Biochemist: This site mixes arginines, acidic side chains and exposed nonpolar patches, so an antibody has to arrange charge and shape together. The target is a peptidoglycan binding-like domain-containing protein from Actinomadura craniellae.

Target sequence: MWQYILYADNNMLWSEVDCVFGGGTAAATRQWQRAEGLTADGVVGPNTRGRADNYLAANGTAVTYFGATGTLSFTRSSGAGYYYYNGIRITYNRSGGTLPGC

Starting antibody Fv: VH: QVQLQETGGGLVQPGASMKLSCKASGFDIEDYNIYWVRQRPGQGLEWVAWIDAYDDTTDYNDKVKGRATITRDTSSNTAYLQMSSLTSEDTAVYYCARLGNNESYWGQGTTVTVSS VL: DIVLTQTPLTLPVSPGQRATISCRASQSLLRKNINLLQWYQQKPGQPPKLLVYWGSNLLSGVPARFSGSGSGTDFTLTIHPVEPEDFATYFCQQSDDLSRTFGGGTKLEIK

The predicted pose of the binder on its target:
């Protein structure tokens, strides 16, 4: 989920979405955080997640992220606290961790 | 059906403590940020506390910071608000809520009265 | 902290008239062309009910006589025509940060 948000907000190319939180993702995260007026620590913490959540709109289990370049549609799993994109399970990265990938 | 129900209100003495409960149904409380919002008699809405869904980070309104604790128990699907050193200024209806941008779910509220 | 100032505090109107309620934010709530401001209705003894999100988007099931407008720091909720069931207190609420502070409220009263 987080790399898709970085792509939708013009901080990551689609070709760079690899479902792995590495140095490239951390750099893109800092860029995103600066644009949102947050501390640019490259870590997806509560303030970063909360700011990104401010661009979500729900319609049942469908959740749309309104990004700078376009929208992304996710499906929220009932009772499991994670999302799907095109049938692939995704989630926010927790602080300092590897993103659960594609 | 998404539903929230507060319990634990009532008459309390000044200086006492309280613990309010927010039972959730129709969704898992571990998946969503939960807010406590209060309304004093004849007054507006005031946020009290929130708890983050992912890492249980919490924050509090300055008026209750240091004497309030928000927690949740995912096994019972219930959130809690504990407050100590209650004064007449804490007399209010207390709501728990799941607040999205285009979704808003509130309980019916529970009334806390701090007698003088 | 983001402060929301609502005016007027009390608005007497007759059914069929137009009601205009203002909310001013202490900082811009506009991010990426989205205004992070909501409008709520509250009737006595009831929890708040969401009417408008992102400044101007009506929730499904909210009557078309309600409309939200404005951007940045200045926002308006308009009710036209006012119906008898619309007499209630109205709050604006910001979602620019996790605190989600509310305005002081505007009580819409029968004139």
């Amino acid at each position: 989920m987080w790399q898709y948000i970085l792509y939708a907000d013009n901080n990551m190319l689609w070709s760079e979405v690899d479902c792995v939180f590495g140095g490239g993702t951390a750099a893109a995260t800092r860029q995103w955080q600066r644009a949102e007026g947050l501390t640019a620590d490259g870590v997806v913490g509560p303030n970063t997640r909360g700011r990104a959540d401010n661009y979500l709109a729900a319609n049942g289990t469908a959740v749309t992220y309104f990004g700078a370049t376009g929208t992304l549609s996710f499906t929220r799993s009932s009772g499991a606290g994670y999302y799907y994109y095109n049938g692939i399970r995704i989630t926010y990265n927790r602080s300092g961790g590897t993103l659960p990938g594609c | 059906q998404v539903q929230l129900q507060e319990t634990g209100g009532g008459l309390v003495q000044p200086g006492a403590s309280m613990k309010l409960s927010c039972k959730a149904s129709g969704f898992d409380i571990e998946d969503y940020n939960i807010y406590w919002v209060r309304q004093r008699p004849g007054q507006g809405l005031e946020w009290v506390a929130w708890i983050d869904a992912y890492d249980d980070t919490t924050d509090y309104n300055d008026k209750v910071k240091g004497r309030a604790t928000i927690t949740r128990d995912t096994s019972s699907n219930t959130a809690y608000l504990q407050m100590s050193s209650l004064t007449s200024e804490d007399t209010a209806v207390y709501y728990c809520a799941r607040l999205g941008n285009n979704e808003s779910y509130w309980g019916q509220g529970t009334t806390v009265t701090v007698s003088s | 902290d983001i402060v929301l100032t609502q005016t007027p505090l009390t608005l007497p109107v007759s059914p069929g008239q137009r009601a205009t309620i203002s909310c001013r934010a202490s900082q811009s709530l506009l991010r990426k062309n989205i205004n992070l401001l909501q409008w709520y209705q509250q009737k006595p003894g009831q929890p708040p009910k969401l009417l408008v999100y992102w400044g101007s988007n009506l929730l499904s099931g909210v009557p078309a006589r309600f409309s939200g407008s404005g951007s940045g720091t200045d926002f308006t909720l308009t009710i036209h025509p006012v119906e008898p069931e619309d007499f209630a207190t109205y709050f604006c609420q910001q979602s620019d940060d996790l605190s989600r502070t509310f305005g002081g409220g505007t009580k819409l009263e029968i004139k």

Structural biologist: Every structure and binding outcome here is computed rather than measured. Numbering runs sequentially along each chain. Antibody residues carry HC or LC, for heavy or light chain, and unprefixed residues are the target's.

Biochemist: What happens to binding with the swap HC D28Y, in CDR-H1?

Structural biologist: It likely stays put. The aspartate grazes G79, while the tyrosine lies against G79 and A80. The extra contact brings no evident benefit, so we keep the starting design.

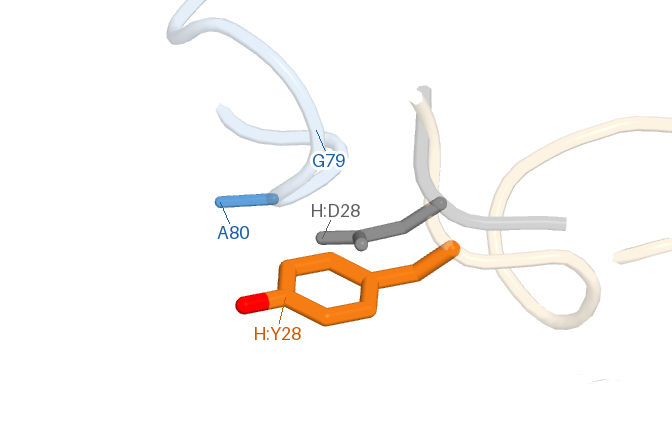
HC D28Y beside G79 and A80, with the old side chain gray, the new one orange and target residues blue. Only one of the repeated predictions is pictured each time, with dashes for its possible hydrogen bonds; the text counts only contacts that most of the models share.

Biochemist: What verdict would you give HC D55Q, in CDR-H2?

Structural biologist: Unfavourable; predicted binding goes down. The aspartate forms a salt bridge with R49, which neutral glutamine cannot do. That may be the cause, but the candidate has no reliable pose to inspect.

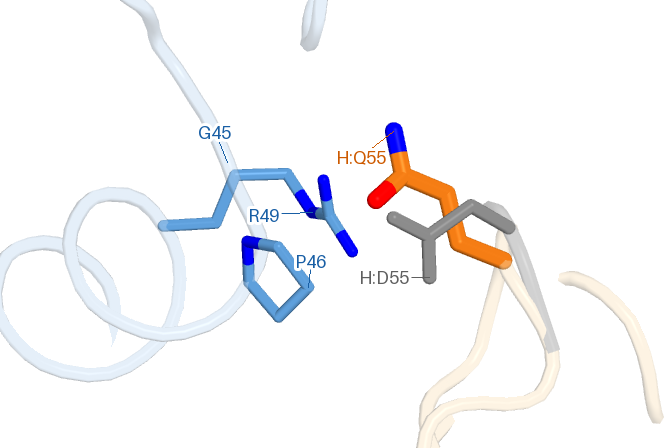
HC D55Q with G45, P46 and R49.

Biochemist: How does LC L98V, in CDR-L3, compare with the best design so far?

Structural biologist: It probably matches it. Leucine rests on P46, whereas the shorter valine only brushes N47. That packing seems dispensable, though nothing is gained and the leucine stays.

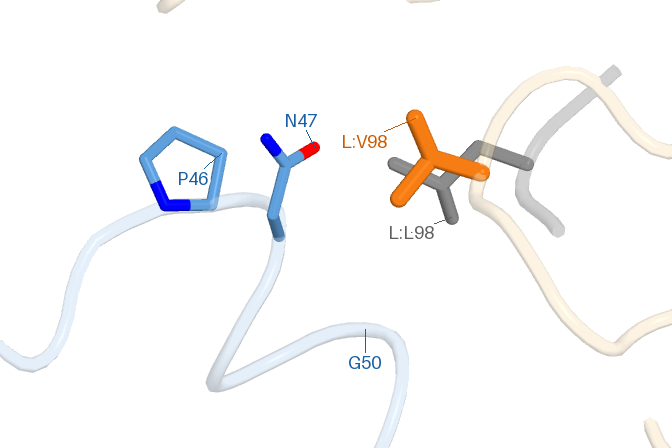
LC L98V with P46, N47 and G50.

Biochemist: Does combining HC D55S, HC N102L and LC K32Y gain or lose affinity?

Structural biologist: It loses a great deal of predicted affinity. Originally, HC D55 pairs with R49, HC N102 in CDR-H3 hydrogen-bonds to the A58 backbone, and LC K32 in CDR-L1 pairs with D9. The replacements give up those charges and the amide, but with no dependable pose and simultaneous swaps, I can't apportion blame.

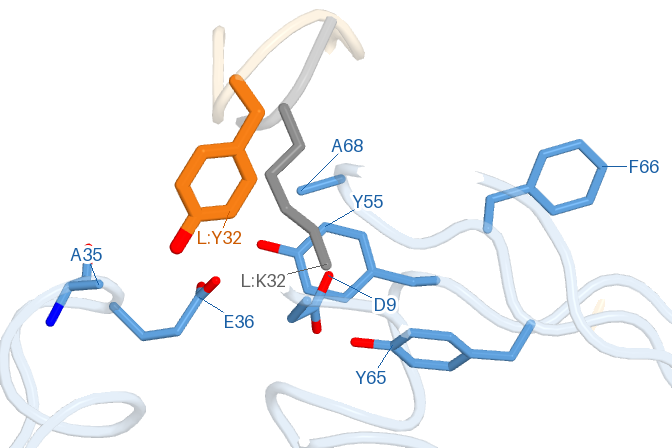
LC K32Y, laid onto the earlier design's pose, near D9, E36, Y55 and Y65.

Biochemist: Is LC K32R an improvement or a regression?

Structural biologist: A predicted improvement. Lysine pairs with D9, lies against Y55 and hydrogen-bonds to Y65. Arginine keeps D9 and Y55, adds a salt bridge to E36 and bonds to the F66 backbone. Its broad guanidinium group plausibly spans the acids better. Elsewhere, HC E103 picks up a salt bridge to R76. This becomes the best design so far.

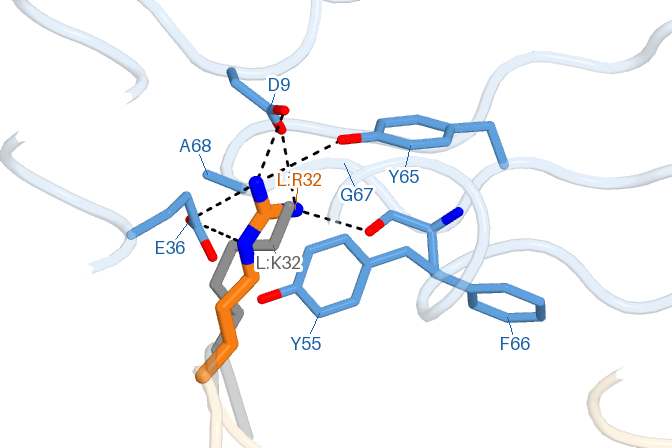
LC K32R with D9, E36, Y55 and F66.

Biochemist: Would you classify binding with HC Y32E, in CDR-H1, as increased, decreased or unchanged?

Structural biologist: Increased, by prediction. The tyrosine now only skims R76, and glutamate settles against G81 instead. HC V2 also reaches G79, and HC R98 hydrogen-bonds to that glycine's backbone. The glutamate shows no salt bridge, so the benefit may come from a better fit against this loop. We carry it forward.

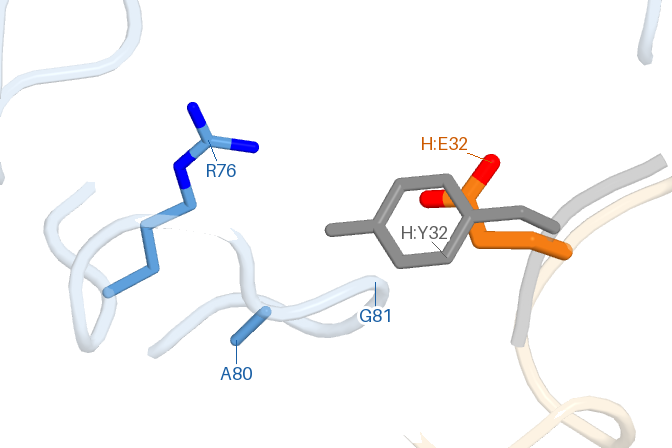
HC Y32E with R76, A80 and G81.

Biochemist: What happens to binding with LC R32I?

Structural biologist: It likely falls sharply, and no trustworthy pose emerges. Arginine engages D9 and E36, whereas isoleucine is short, branched and uncharged. I infer that these acids need a positive partner, so arginine stays.

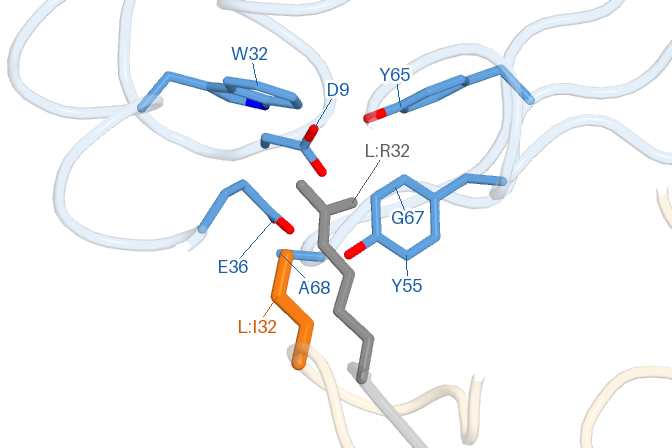
LC R32I with D9, E36, Y55 and Y65.

Biochemist: What is your verdict on LC I34K and LC L36F in CDR-L1, together with LC S95H in CDR-L3?

Structural biologist: Favourable; predicted binding goes up. LC K34 lies against Y55, as isoleucine does. LC F36 extends leucine's contact with N54 to R51 and Y55. LC H95 keeps serine's backbone hydrogen bond to N54, adding further hydrogen bonding and packing there. Fuller coverage of this helix may explain the gain, though no swap can be credited individually. All three enter the best design so far.

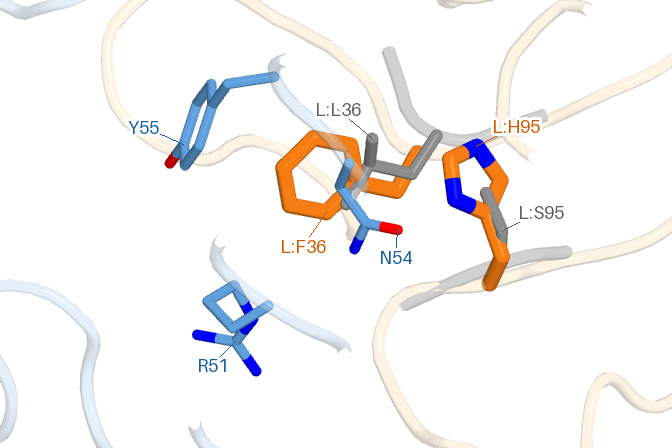
LC L36F and LC S95H with R51, N54 and Y55.

Biochemist: How does a candidate with HC D52Y, HC D55S and LC H95S compare?

Structural biologist: It probably underperforms the best design so far. Both CDR-H2 aspartates lose their salt bridges to R49. The tyrosine lies across G45, P46 and R49 and bonds to the G45 backbone, but HC S55 finds no stable contact. LC S95 retains only the backbone bond to N54. The added aromatic packing apparently cannot cover the combined losses.

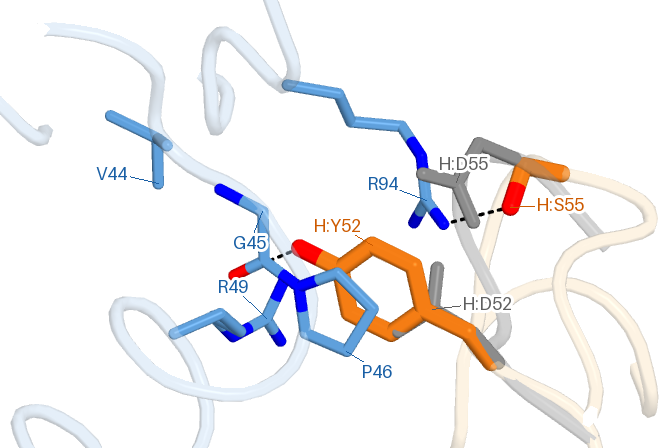
HC D52Y and HC D55S with G45, P46 and R49.

Biochemist: Does HC E103D, in CDR-H3, gain or lose affinity?

Structural biologist: It loses affinity in the prediction. Glutamate rests on A58 and pairs with R76. Aspartate, a methylene shorter, hardly reaches A58 and loses R76. HC E32 pairs with R76 instead but leaves G81, and HC D31 loses a salt bridge it has formed with R89. Reach seems to matter as well as charge.

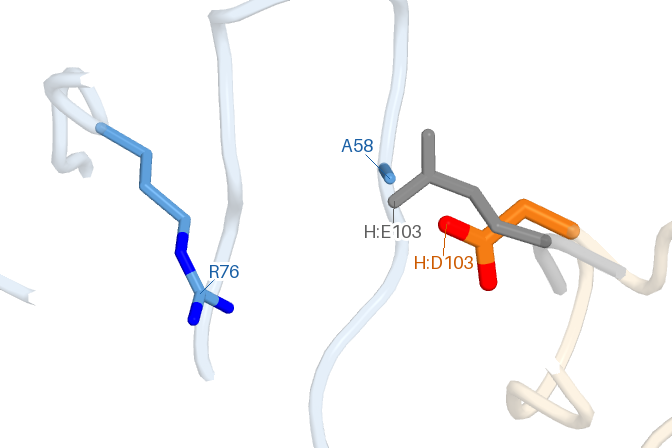
HC E103D with A58 and R76.

Biochemist: Is HC D31N, in CDR-H1, an improvement or a regression?

Structural biologist: A predicted regression. Both side chains sit against G81 and Y82, but asparagine trades the R89 salt bridge for a hydrogen bond to Y82. Their shapes are so similar that the missing charge is the likely cause.

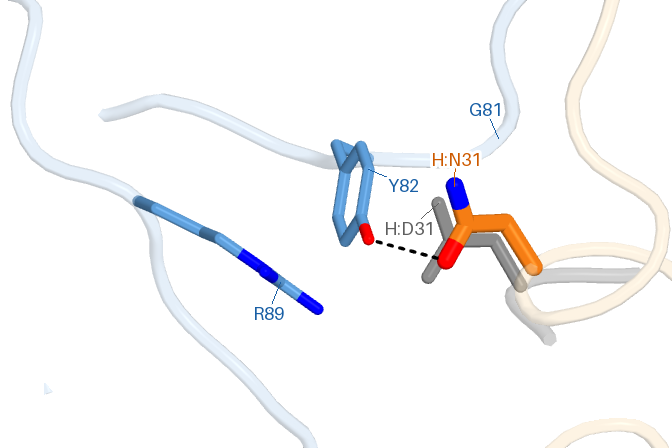
HC D31N with G81, Y82 and R89.

Biochemist: How would you classify binding with HC E32Y, HC D52Y and, in CDR-L3, LC D96E?

Structural biologist: Greatly decreased, as modelled. HC Y32 leaves G81 and hydrogen-bonds to R76. HC Y52 again covers G45, P46 and R49 without the salt bridge. LC E96 keeps aspartate's backbone bond to R51 but loses the salt bridge there, and HC D31 parts from R89. The lost charge pairs may add up, though their shares are unknown.

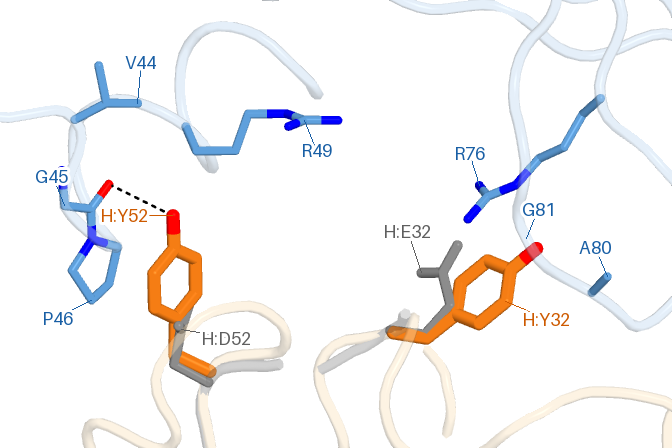
HC D52Y and HC E32Y with P46, R49, R76 and G81.

Biochemist: What happens with HC D31N, HC T57S in CDR-H2 and LC R31E in CDR-L1?

Structural biologist: Binding likely drops steeply. HC N31 again lacks the R89 salt bridge, and HC S57 loses most of threonine's contact with P46. LC E31 turns a like-charge encounter with R51 into a salt bridge, but gives up arginine's bond to the E36 backbone and puts negative charge beside that acid. The reversal may simply move the repulsion, although its own effect isn't isolated.

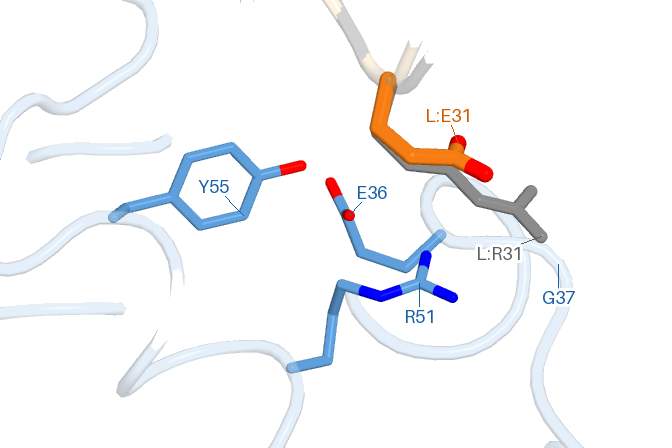
LC R31E with E36, G37, R51 and Y55.

Biochemist: What verdict would you give HC E32Y alone?

Structural biologist: Unfavourable; computed binding goes down. Tyrosine hydrogen-bonds to R76 in place of glutamate's contact with G81. Meanwhile HC V2 and HC R98 let go of G79, and HC D31 of R89. This supports the idea that glutamate helps its neighbours sit well.

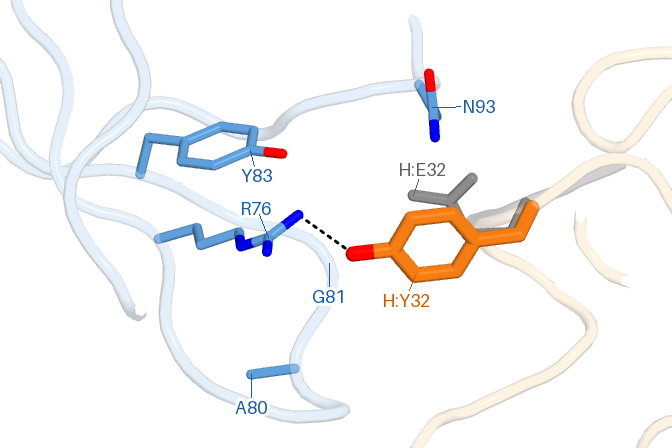
HC E32Y with R76, A80 and G81.

Biochemist: How does HC N102F compare with the best design so far?

Structural biologist: It probably underperforms it. Asparagine touches A57 and hydrogen-bonds to the A58 backbone. Phenylalanine spreads over L56, A57, A58 and V63 but cannot make that bond, and HC E103 loses contact with A58. This strand appears to prefer a polar partner to more hydrophobic surface.

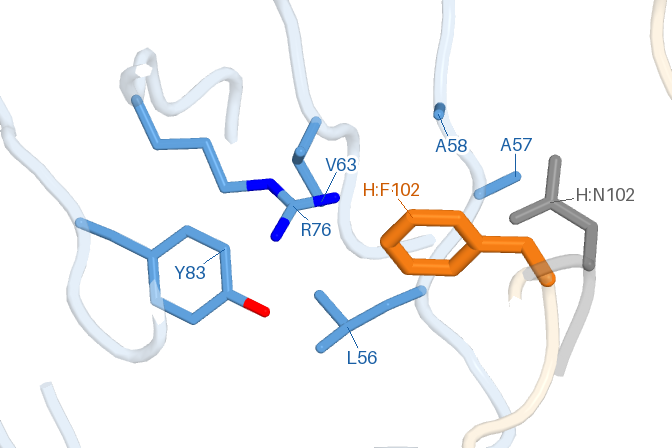
HC N102F with L56, A57, A58 and V63.

Biochemist: Does HC D52M gain or lose affinity?

Structural biologist: It loses heavily in predicted affinity. Methionine still touches P46 but cannot pair with R49. HC Y54 also slips off Y92, HC D55 off P46 and HC D31 off R89. As a lone swap, it suggests that the aspartate anchors this part of the interface.

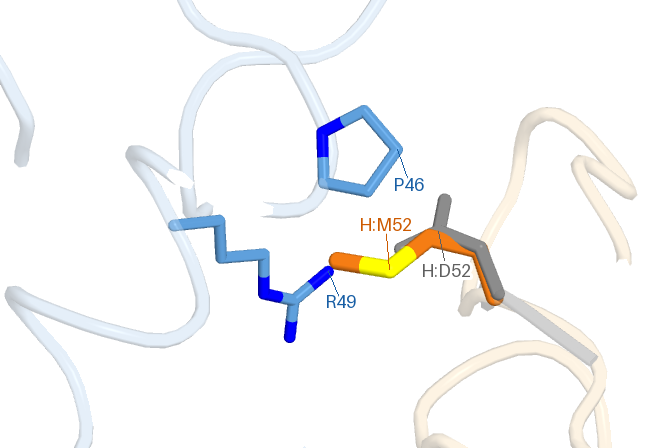
HC D52M with P46 and R49.

Biochemist: Is HC F27L, in CDR-H1, with HC D55S and LC R31K an improvement or a regression?

Structural biologist: A predicted regression. Leucine contacts G79 more fully than phenylalanine does, but serine gives up the R49 salt bridge. Lysine stays beside the like-charged R51 while losing arginine's bond to the E36 backbone. Every candidate lacking HC D55 fares worse, which makes that swap a suspect without clearing the others.

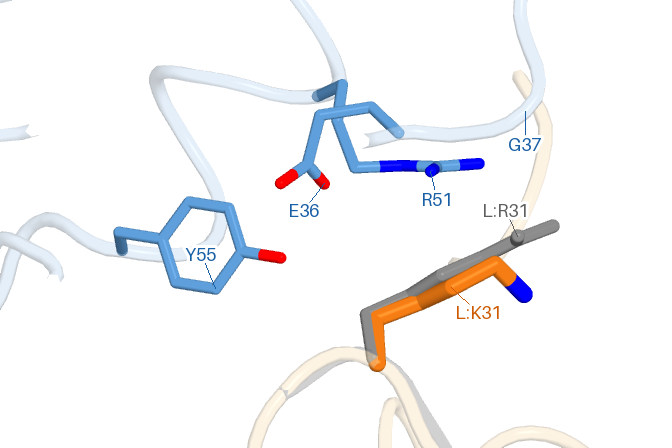
LC R31K with E36, G37, R51 and Y55.

Biochemist: Which design is best overall?

Structural biologist: The one carrying HC Y32E with LC K32R, LC I34K, LC L36F and LC S95H. Its predicted binding is far better than the starting design's, and its interface is modelled with confidence.

Final sequence: VH: QVQLQETGGGLVQPGASMKLSCKASGFDIEDENIYWVRQRPGQGLEWVAWIDAYDDTTDYNDKVKGRATITRDTSSNTAYLQMSSLTSEDTAVYYCARLGNNESYWGQGTTVTVSS VL: DIVLTQTPLTLPVSPGQRATISCRASQSLLRRNKNFLQWYQQKPGQPPKLLVYWGSNLLSGVPARFSGSGSGTDFTLTIHPVEPEDFATYFCQQHDDLSRTFGGGTKLEIK

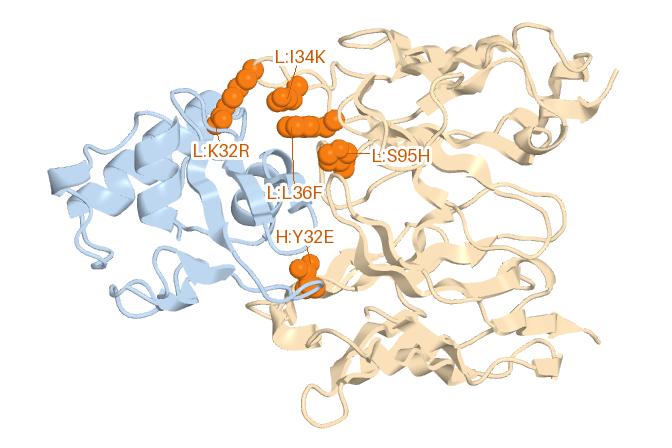
The whole final complex, with the target pale blue, the antibody pale orange and side chains that differ from the start as orange spheres.

Biochemist: What does this target want from a binder?

Structural biologist: The predictions favor well-placed charges. On the heavy chain, that means aspartates at HC 52 and HC 55 for R49, aspartate at HC 31 for R89, and the longer glutamate at HC 103 for R76. They also favor glutamate at HC 32 against G81, and asparagine at HC 102 for the A58 backbone.

On the light chain, they favor arginine at LC 32 for D9 and E36. LC K34, LC F36 and LC H95 are supported as a group, covering R51, N54 and Y55. The evidence for keeping LC R31 and LC D96 comes only from combined swaps, while HC 28 and LC 98 tolerate the changes tried.

The predictions argue against neutralising the paired charges, shortening HC E103, or trading a salt bridge or backbone hydrogen bond for hydrophobic bulk.